A nanobody on a strand-and-loop face of a PF07103 family protein

The target is a bacterial protein of the PF07103 family, and the surface the binder covers is a patch of neighboring strands edged by loops. The strands offer both acidic and basic side chains around a greasy leucine, while one glycine-rich loop presents its backbone and a tyrosine. The binder is a nanobody. Structures and outcomes alike are computer estimates, drawn from modelled interfaces, and nothing here has been measured. Residues are numbered sequentially along each chain shown.

Target sequence: MNHFERIVDRYGGWKLWDRLDFVEFDFQHLGGPLPLLKGLGRTFGKYGSVRVFPKKFVAEFLEYPVPGKKIVFQNGKVGIFNSDDDPNTFKIRNYRESFLGLRKYRRWSSLDASYFFGYAVTQYLSVPFILREYTVREVELADGGLHIDAKFPQYLHTHCEKQSYRFDKEGLLVRNDYTADIVGPWAKGAHFTTLFQEIDGLPIPTKRNVFVRLGGFATPIPVLSAILKPLKVHFR

Starting nanobody: DVQLQESGGGLVQAGGSLRLSCAASGSVSRFTIMGWWRQAPGKEREFVARILINGNIKLADSVKGRFTISIDSAENTLALQMNRLKPEDTAVYYCFARDVKRYWGQGTQVTVSS

This is the structural model for those sequences.
């Protein structure tokens, strides 16, 4: 069994992935300079929970922006619906285009925030599994961990095309490096994951901290912090 | 199907207290969220409180400091303790719960007289 397959096994293996439908999260905290500058004074999860369907690249922000509503992200599409509705029509099919030009520098609407966090939370659950398809290089680390360089296709909405992932010797994700393209070409982050909780065989980090990155170096300058706690895993 | 049954409504004088209960036909531990909404005559239904399966609680601003929400797993019920009631709290109170689907109770009347 190669190193990547041991990492997948740490996350419950391909059997778990094949049966996984969605995970529901308590999005308890969102803080730091980026949310503040973008005007995110209200957080996801104030009234409801977040459902994440990693295989479909769908996230549902329940009771958001207000009770009785939900915002649904579907890999590049974002829309507001009544809480009980099944989403079937999106008015904006490629929401990423909303961040072109000077739009990068404006405060975020609830749809803007849901696009950004929608693609973020879907990747949180789809890694490491999707890396089987998108890995371009693996590097064994001296401490027994694994470094993965990935290249994502343009049709998959995520931070940027080229990202890297560092897994520790026990197989847990500890760092993800990227550029947050919708924020700006200068928005280079080092994203650390800590305080894992195991739920139904799936390890989920509950604390996420992003710092400004210079090349491979993670500076101590904070960008964003988040607390997402798993509530329940739903299998098919 | 899950059935939700509210109880504990009634008439109370301003400044008084009531405790609402919501019994579920299935285990309350299956729901990721439970909570209470209310509807006053001639008004839209409004959020009151919700509790997540992990114990995290949110209350509407209008009831903070007066209402408390809790789950009693041993009795398989959701509760809403309402203290220092005001006439504007007069409404039909609905219990809700969600696992994959949302379920609503039939509602219980709360009337607060001056």
């Amino acid at each position: 069994m190669n190193h990547f397959e041991r990492i997948v096994d740490r996350y419950g293996g391909w059997k778990l992935w094949d049966r996984l439908d969605f995970v529901e999260f308590d999005f308890q905290h969102l803080g730091g300079p980026l949310p503040l500058l973008k005007g995110l004074g209200r957080t996801f999860g104030k009234y409801g929970s977040v459902r994440v369907f990693p295989k479909k690249f769908v996230a549902e922000f329940l009771e958001y922006p207000v009770p009785g509503k939900k915002i649904v992200f579907q890999n590049g599409k974002v829309g507001i619906f009544n809480s009980d509705d099944d989403p079937n029509t999106f008015k904006i099919r490629n929401y990423r285009e909303s961040f072109l030009g000077l739009r990068k520098y404006r405060r975020w609407s609830s749809l803007d925030a849901s696009y950004f966090f929608g693609y973020a939370v879907t990747q949180y659950l789809s890694v490491p599994f999707i890396l089987r398809e998108y890995t371009v290089r693996e590097v064994e680390l001296a401490d027994g961990g694994l470094h993965i360089d990935a290249k994502f296709p343009q049709y998959l909405h995520t931070h940027c095309e080229k990202q890297s992932y560092r897994f520790d010797k026990e197989g847990l994700l500890v760092r993800n490096d990227y550029t947050a393209d919708i924020v700006g070409p200068w928005a280079k982050g080092a994203h650390f994951t800590t305080l894992f909780q195991e739920i139904d065989g799936l390890p989920i980090p509950t604390k996420r901290n992003v710092f400004v990155r210079l090349g491979g170096f993670a500076t101590p300058i904070p960008v964003l912090s988040a607390i997402l706690k798993p509530l329940k895993v739903h299998f098919r | 199907d899950v059935q939700l049954q509210e109880s504990g409504g009634g008439l109370v004088q301003a400044g008084g207290s009531l405790r609402l209960s919501c019994a579920a036909s299935g285990s309350v531990s299956r729901f990721t969220i439970m909570g209470w909404w209310r509807q006053a005559p001639g008004k839209e239904r409004e959020f009151v409180a919700r509790i997540l399966i992990n114990g995290n609680i949110k209350l509407a601003d209008s009831v903070k400091g007066r209402f408390t929400i809790s789950i009693d797993s041993a009795e398989n019920t959701l509760a809403l303790q309402m203290n220092r009631l005001k006439p504007e709290d007069t409404a039909v109170y609905y219990c809700f719960a969600r696992d994959v689907k949302r379920y609503w109770g039939q509602g219980t009347q709360v009337t607060v007289s001056s």

In the starting model, the first binding loop (CDR1) places Thr32 against the target's Glu24 and Lys232. In the second loop (CDR2), the Arg50 side chain hydrogen-bonds to the backbone of the target's Gly45, Lys46 and Tyr47, Leu52 and Ile53 rest on Leu231, and Asn54 and Asn56 hydrogen-bond to Asp26. In the third loop (CDR3), Asp99 and Val100 make backbone hydrogen bonds to Arg51, and Arg102 forms salt bridges with Glu63 and Asp84. The framework residues Trp37 and Phe47 lie against Pro67.

The first variant carries two swaps, arginine 30 to lysine in CDR1 and arginine 98 to tyrosine in CDR3. It comes out ahead of the start in the prediction, and both swaps are kept. Arg98 paired with the target's Glu63 but also sat near Arg51, a like charge. Tyr98 keeps a hydrogen bond to Glu63 and touches Leu62. Losing the repulsion may be what helps. Lys30 has only slight contact with Lys232, and its share of the gain can't be separated.

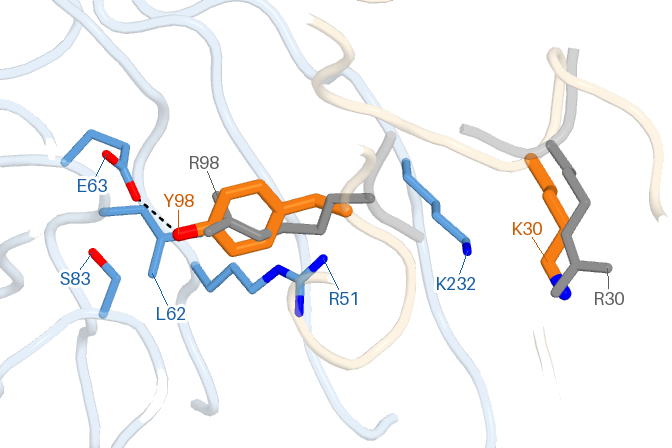
Arginine 98 to tyrosine and arginine 30 to lysine, near the target's Arg51, Leu62, Glu63 and Lys232, with the old side chains gray, the new ones orange and the target's residues blue. Only one of the repeated predictions is pictured each time, with dashes for its possible hydrogen bonds; some don't hold up in repeat predictions, and the text doesn't count them.

Next come lysine 58 to glycine in CDR2 and tyrosine 98 to glutamine. The pair is computed to be favorable against the running best, and both swaps carry forward. On paper contacts are lost: Gln98 only grazes the surface where Tyr98 had held Leu62 and Glu63, and Gly58 has little reach toward Lys46. One possible reason for the gain is that Lys58 had sat near another positive charge, the target's Arg42, and glycine removes that clash.

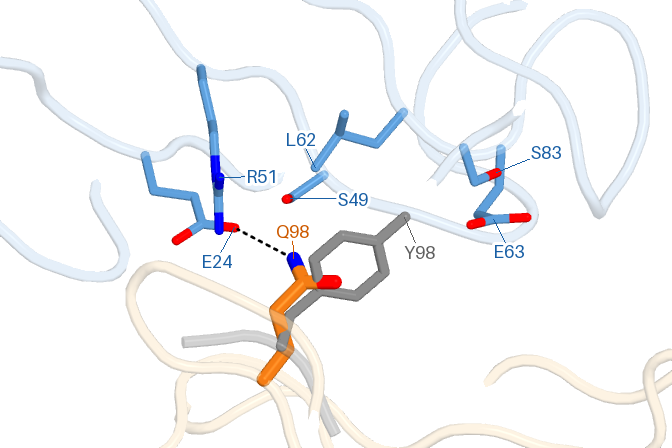
Tyrosine 98 to glutamine, with the target's Glu24, Ser49, Arg51, Leu62 and Glu63.

Another variant changes leucine 52 to tryptophan and asparagine 54 to lysine, both in CDR2. It falls far behind in the prediction, so the running best stands. Leu52 had rested on the target's Asp26 and Leu231, and Asn54 had hydrogen-bonded to Asp26. With the swaps, the model no longer settles on a trustworthy placement, so no new contacts can be read. Tryptophan's bulk may be too much for the space, though the lysine could equally be to blame.

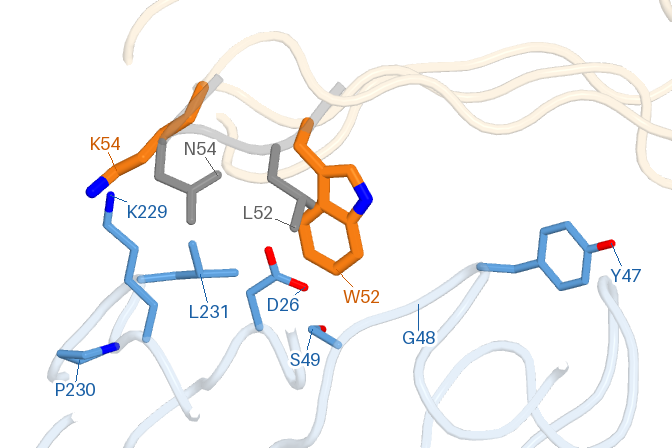
Leucine 52 to tryptophan and asparagine 54 to lysine, with the target's Asp26, Gly48, Ser49 and Leu231.

Threonine 32 to phenylalanine in CDR1 is then paired with arginine 102 to leucine in CDR3. This is computed to be strongly unfavorable, and neither swap is kept. Thr32 is small and hydrogen-bonds to the target's Glu24, while Arg102 forms a salt bridge with Glu63. Phenylalanine and leucine can offer neither interaction, which probably matters here, but the binding pose itself is uncertain and the two losses can't be told apart.

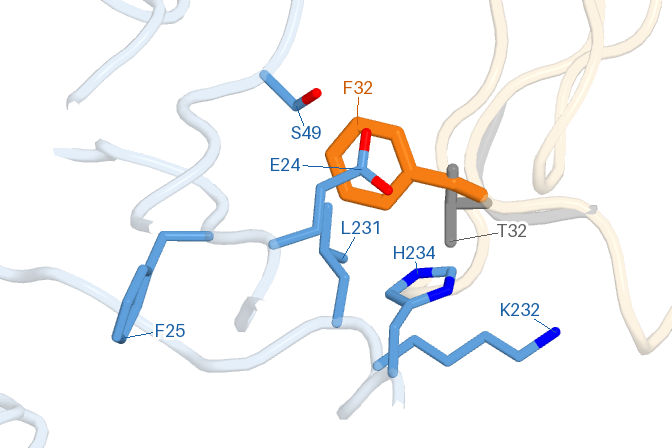
Threonine 32 to phenylalanine, laid onto the earlier design's pose, with the target's Glu24, Leu231 and Lys232.

Glycine 58 to serine and aspartate 99 to asparagine make up the next variant, which comes out about level with the running best and is not adopted. Ser58 gains a hydrogen bond to the backbone of the target's Lys46. Asn99 keeps the backbone hydrogen bond to Arg51 but, having no charge, gives up the salt bridge that Asp99 made with Lys232. A small gain and a small loss may simply cancel.

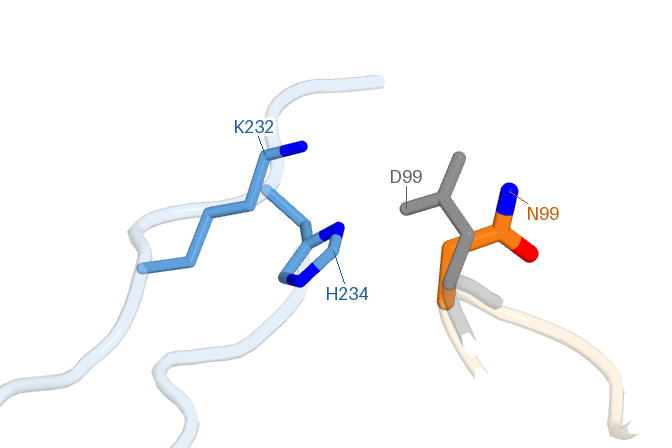
Aspartate 99 to asparagine, with the target's Lys232 and His234.

Two CDR2 swaps follow, arginine 50 to lysine and leucine 52 to serine. The variant lands far behind in the prediction, and the running best is unchanged. Lys50 still touches the target's Tyr47 but loses every hydrogen bond Arg50 made to the loop backbone at Gly45, Lys46 and Tyr47. Ser52 hydrogen-bonds to Asp26 yet no longer reaches Leu231. Lysine keeps the positive charge, so charge alone seems not to replace arginine's hydrogen bonding, although the serine may share the blame.

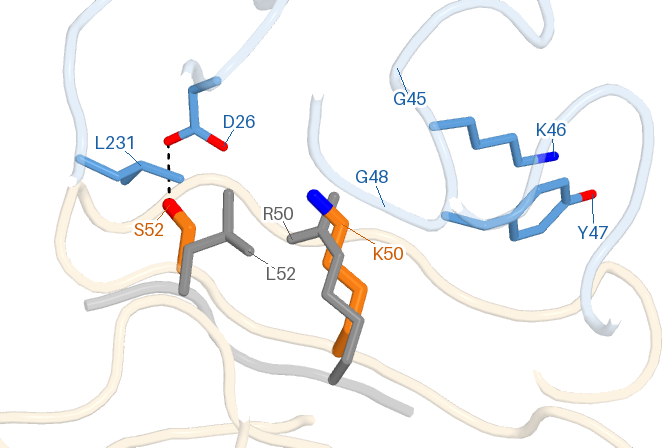
Arginine 50 to lysine and leucine 52 to serine, with the target's Asp26, Gly45, Lys46, Tyr47 and Leu231.

With threonine 32 to tryptophan and leucine 52 to arginine, the outcome is again computed to be very unfavorable, and both swaps are dropped. Thr32 had its hydrogen bond to the target's Glu24, and Leu52 its greasy contact with Leu231. No dependable pose emerges for the variant. A large ring in place of a small threonine, or a charge in place of a leucine, could each be disruptive.

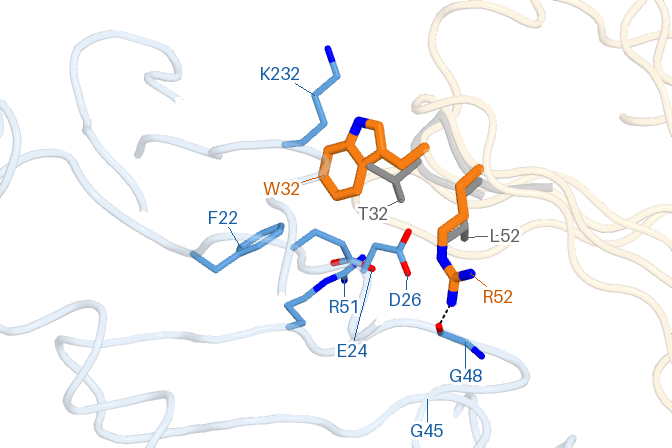
Leucine 52 to arginine and threonine 32 to tryptophan, with the target's Glu24, Asp26, Gly48 and Lys232.

Threonine 32 to glutamine is tried alongside glycine 58 to aspartate. Far behind is where this one comes out, and the running best stays. Glutamine is polar and could in principle still hydrogen-bond to the target's Glu24, but it is longer than threonine, and that extra size may be the trouble. Asp58 would put a negative charge near Lys46, which looks harmless on paper. With the pose unresolved, the contacts don't settle which swap does the damage.

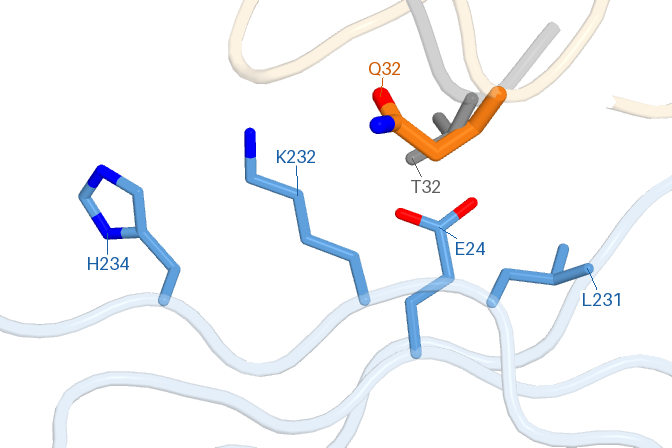
Threonine 32 to glutamine, with the target's Glu24, Leu231 and Lys232.

Lysine 30 to glutamine and arginine 50 to tyrosine come next. The prediction puts this variant well behind, and neither swap is retained. Lys30 contributes a backbone hydrogen bond to the target's Lys232, while the Arg50 side chain holds the backbone of Gly45, Lys46 and Tyr47. Tyrosine has far less hydrogen-bonding capacity than arginine, a likely handicap at that loop, though the model finds no firm pose to confirm it.

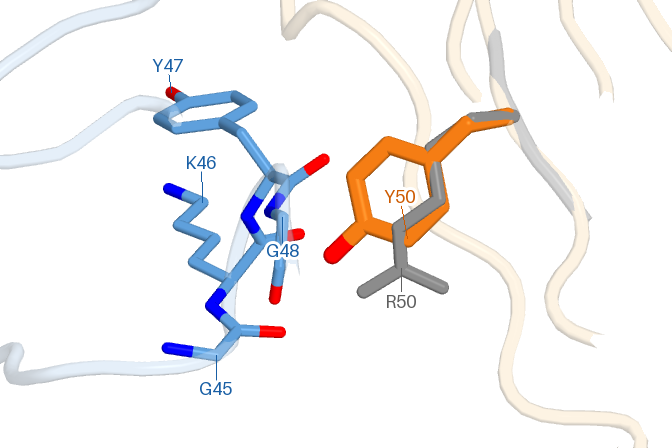
Arginine 50 to tyrosine, laid onto the earlier design's pose, with the target's Gly45, Lys46, Tyr47 and Gly48.

Asparagine 54 to arginine is combined with aspartate 99 to arginine, and the pair is computed to be heavily unfavorable, leaving the running best in place. Arg54 trades the hydrogen bond to the target's Asp26 for one to the backbone of Pro230, and still touches Leu231. Arg99 keeps its backbone hydrogen bond to Arg51 but loses the salt bridge to Lys232. Placing a positive charge where a negative one had faced a lysine is a plausible cause, unproven while both swaps are present.

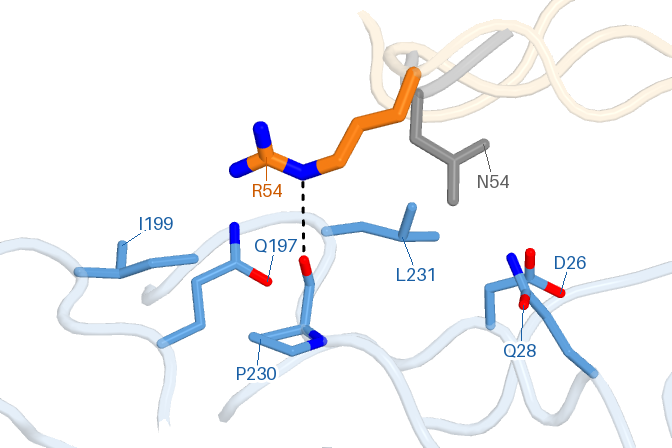
Asparagine 54 to arginine, with the target's Asp26, Gln28, Pro230 and Leu231.

A further variant has leucine 52 to glutamine and isoleucine 53 to aspartate. It trails the running best by a wide margin in the prediction, and is set aside. Leu52 and Ile53 both rest on the target's Leu231. Replacing two greasy side chains with a polar one and a charged one probably strips that contact of its water-shy character, and the model loses a confident placement.

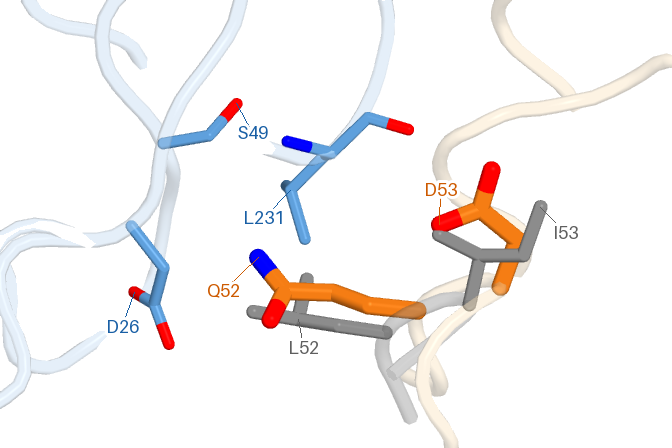
Leucine 52 to glutamine and isoleucine 53 to aspartate, with the target's Asp26, Ser49 and Leu231.

Leucine 52 to phenylalanine is paired with valine 100 to isoleucine in CDR3. This variant comes out ahead in the prediction, and both swaps join the running best. Phe52 keeps the contacts with the target's Asp26 and Leu231 and adds Gly48 and Ser49. Its broader greasy surface is a reasonable explanation. Ile100 makes the same backbone hydrogen bond to Arg51 as Val100 did, so its own contribution is unclear.

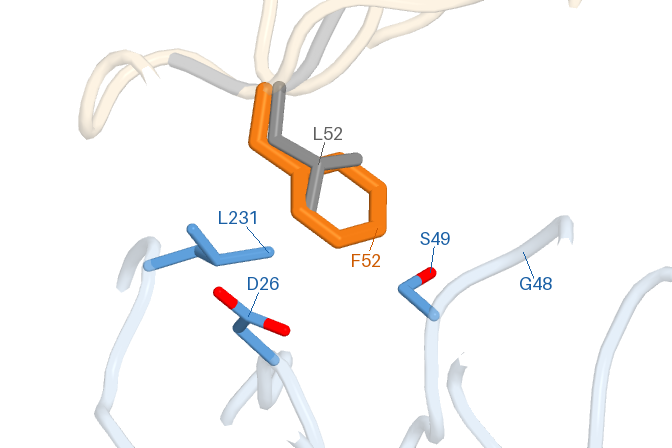
Leucine 52 to phenylalanine, with the target's Asp26, Gly48, Ser49 and Leu231.

Isoleucine 53 to serine and glutamine 98 to arginine give a variant that is neither ahead nor behind to any meaningful degree, so the running best is kept. Ser53 has little hold on the target's Leu231. Arg98 gains a salt bridge with Glu24 and a hydrogen bond to Ser49, but again sits near the like charge of Arg51. These effects may offset one another.

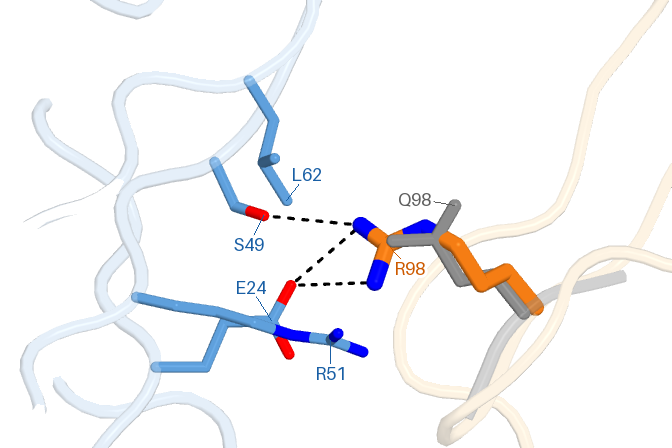
Glutamine 98 to arginine, with the target's Glu24, Ser49, Arg51 and Leu62.

In CDR1, lysine 30 to isoleucine goes with isoleucine 33 to leucine. The variant is computed to be unfavorable, plainly though not drastically, and it is not carried forward. Ile30 keeps the backbone hydrogen bond to the target's Lys232, and Leu33 touches the surface as lightly as Ile33 did. Gln98 even gains hydrogen bonds to Glu24 and Ser49. The contacts do not explain the drop.

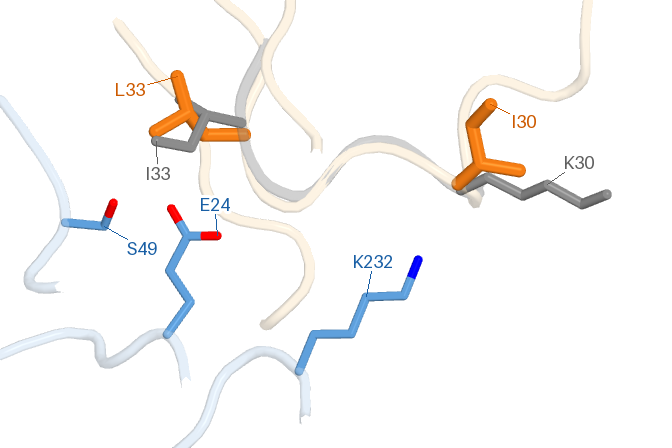
Lysine 30 to isoleucine and isoleucine 33 to leucine, with the target's Glu24, Ser49 and Lys232.

Arginine 50 to threonine and asparagine 54 to tyrosine are tested together, and the variant finishes far behind in the prediction, leaving the running best as it was. Arg50 holds the target's loop backbone from Gly45 to Tyr47, and Asn54 hydrogen-bonds to Asp26 while touching Leu231. Threonine is probably too short to replace arginine's reach, and tyrosine is much bulkier than asparagine. No reliable pose forms, so the share of each is unknown.

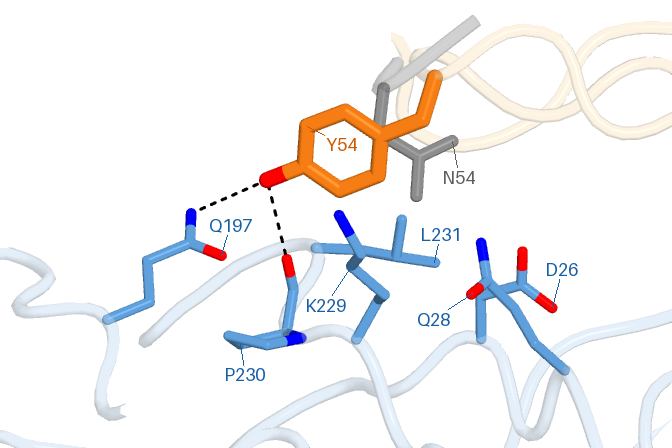
Asparagine 54 to tyrosine, with the target's Asp26, Gln28, Pro230 and Leu231.

The overall best is therefore the variant that brought in Phe52 and Ile100, on top of Lys30, Gly58 and Gln98. It is predicted to be far better than the start, with a confidently modelled interface.

Best design: DVQLQESGGGLVQAGGSLRLSCAASGSVSKFTIMGWWRQAPGKEREFVARIFINGNIGLADSVKGRFTISIDSAENTLALQMNRLKPEDTAVYYCFAQDIKRYWGQGTQVTVSS

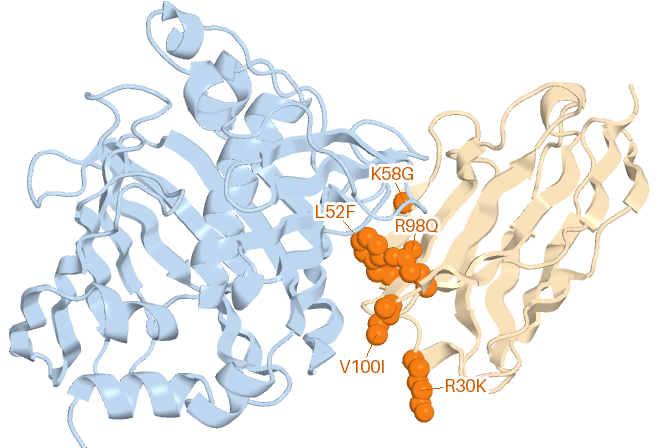
The whole final complex, with the target pale blue, the binder pale orange and the side chains that differ from the start shown as orange spheres.

What this target wants, as far as the predictions favor anything, is a CDR2 that does most of the work. Position 50 favors arginine, whose side chain holds the loop backbone at Gly45 to Tyr47; lysine, tyrosine and threonine all came with large losses. Position 52 favors a greasy side chain over Leu231, with phenylalanine ahead of leucine; polar and charged choices fared badly, as did tryptophan, always with a partner swap. Position 53 also faces Leu231, where aspartate came with a large loss but serine was tolerated. Position 54 favors asparagine for Asp26, and lysine, arginine and tyrosine are best avoided. Position 58 favors something small and uncharged.

In CDR1, a small threonine at 32 is favored beside Glu24, since phenylalanine, tryptophan and glutamine each appeared in a much weaker variant. In CDR3, position 99 favors aspartate or asparagine over arginine near Lys232, and Arg102 looks worth keeping for Glu63. Position 98 is more forgiving, but a positive charge there must contend with Arg51. Because every variant changed two positions at once, these are leanings rather than proofs, and single swaps would test them best.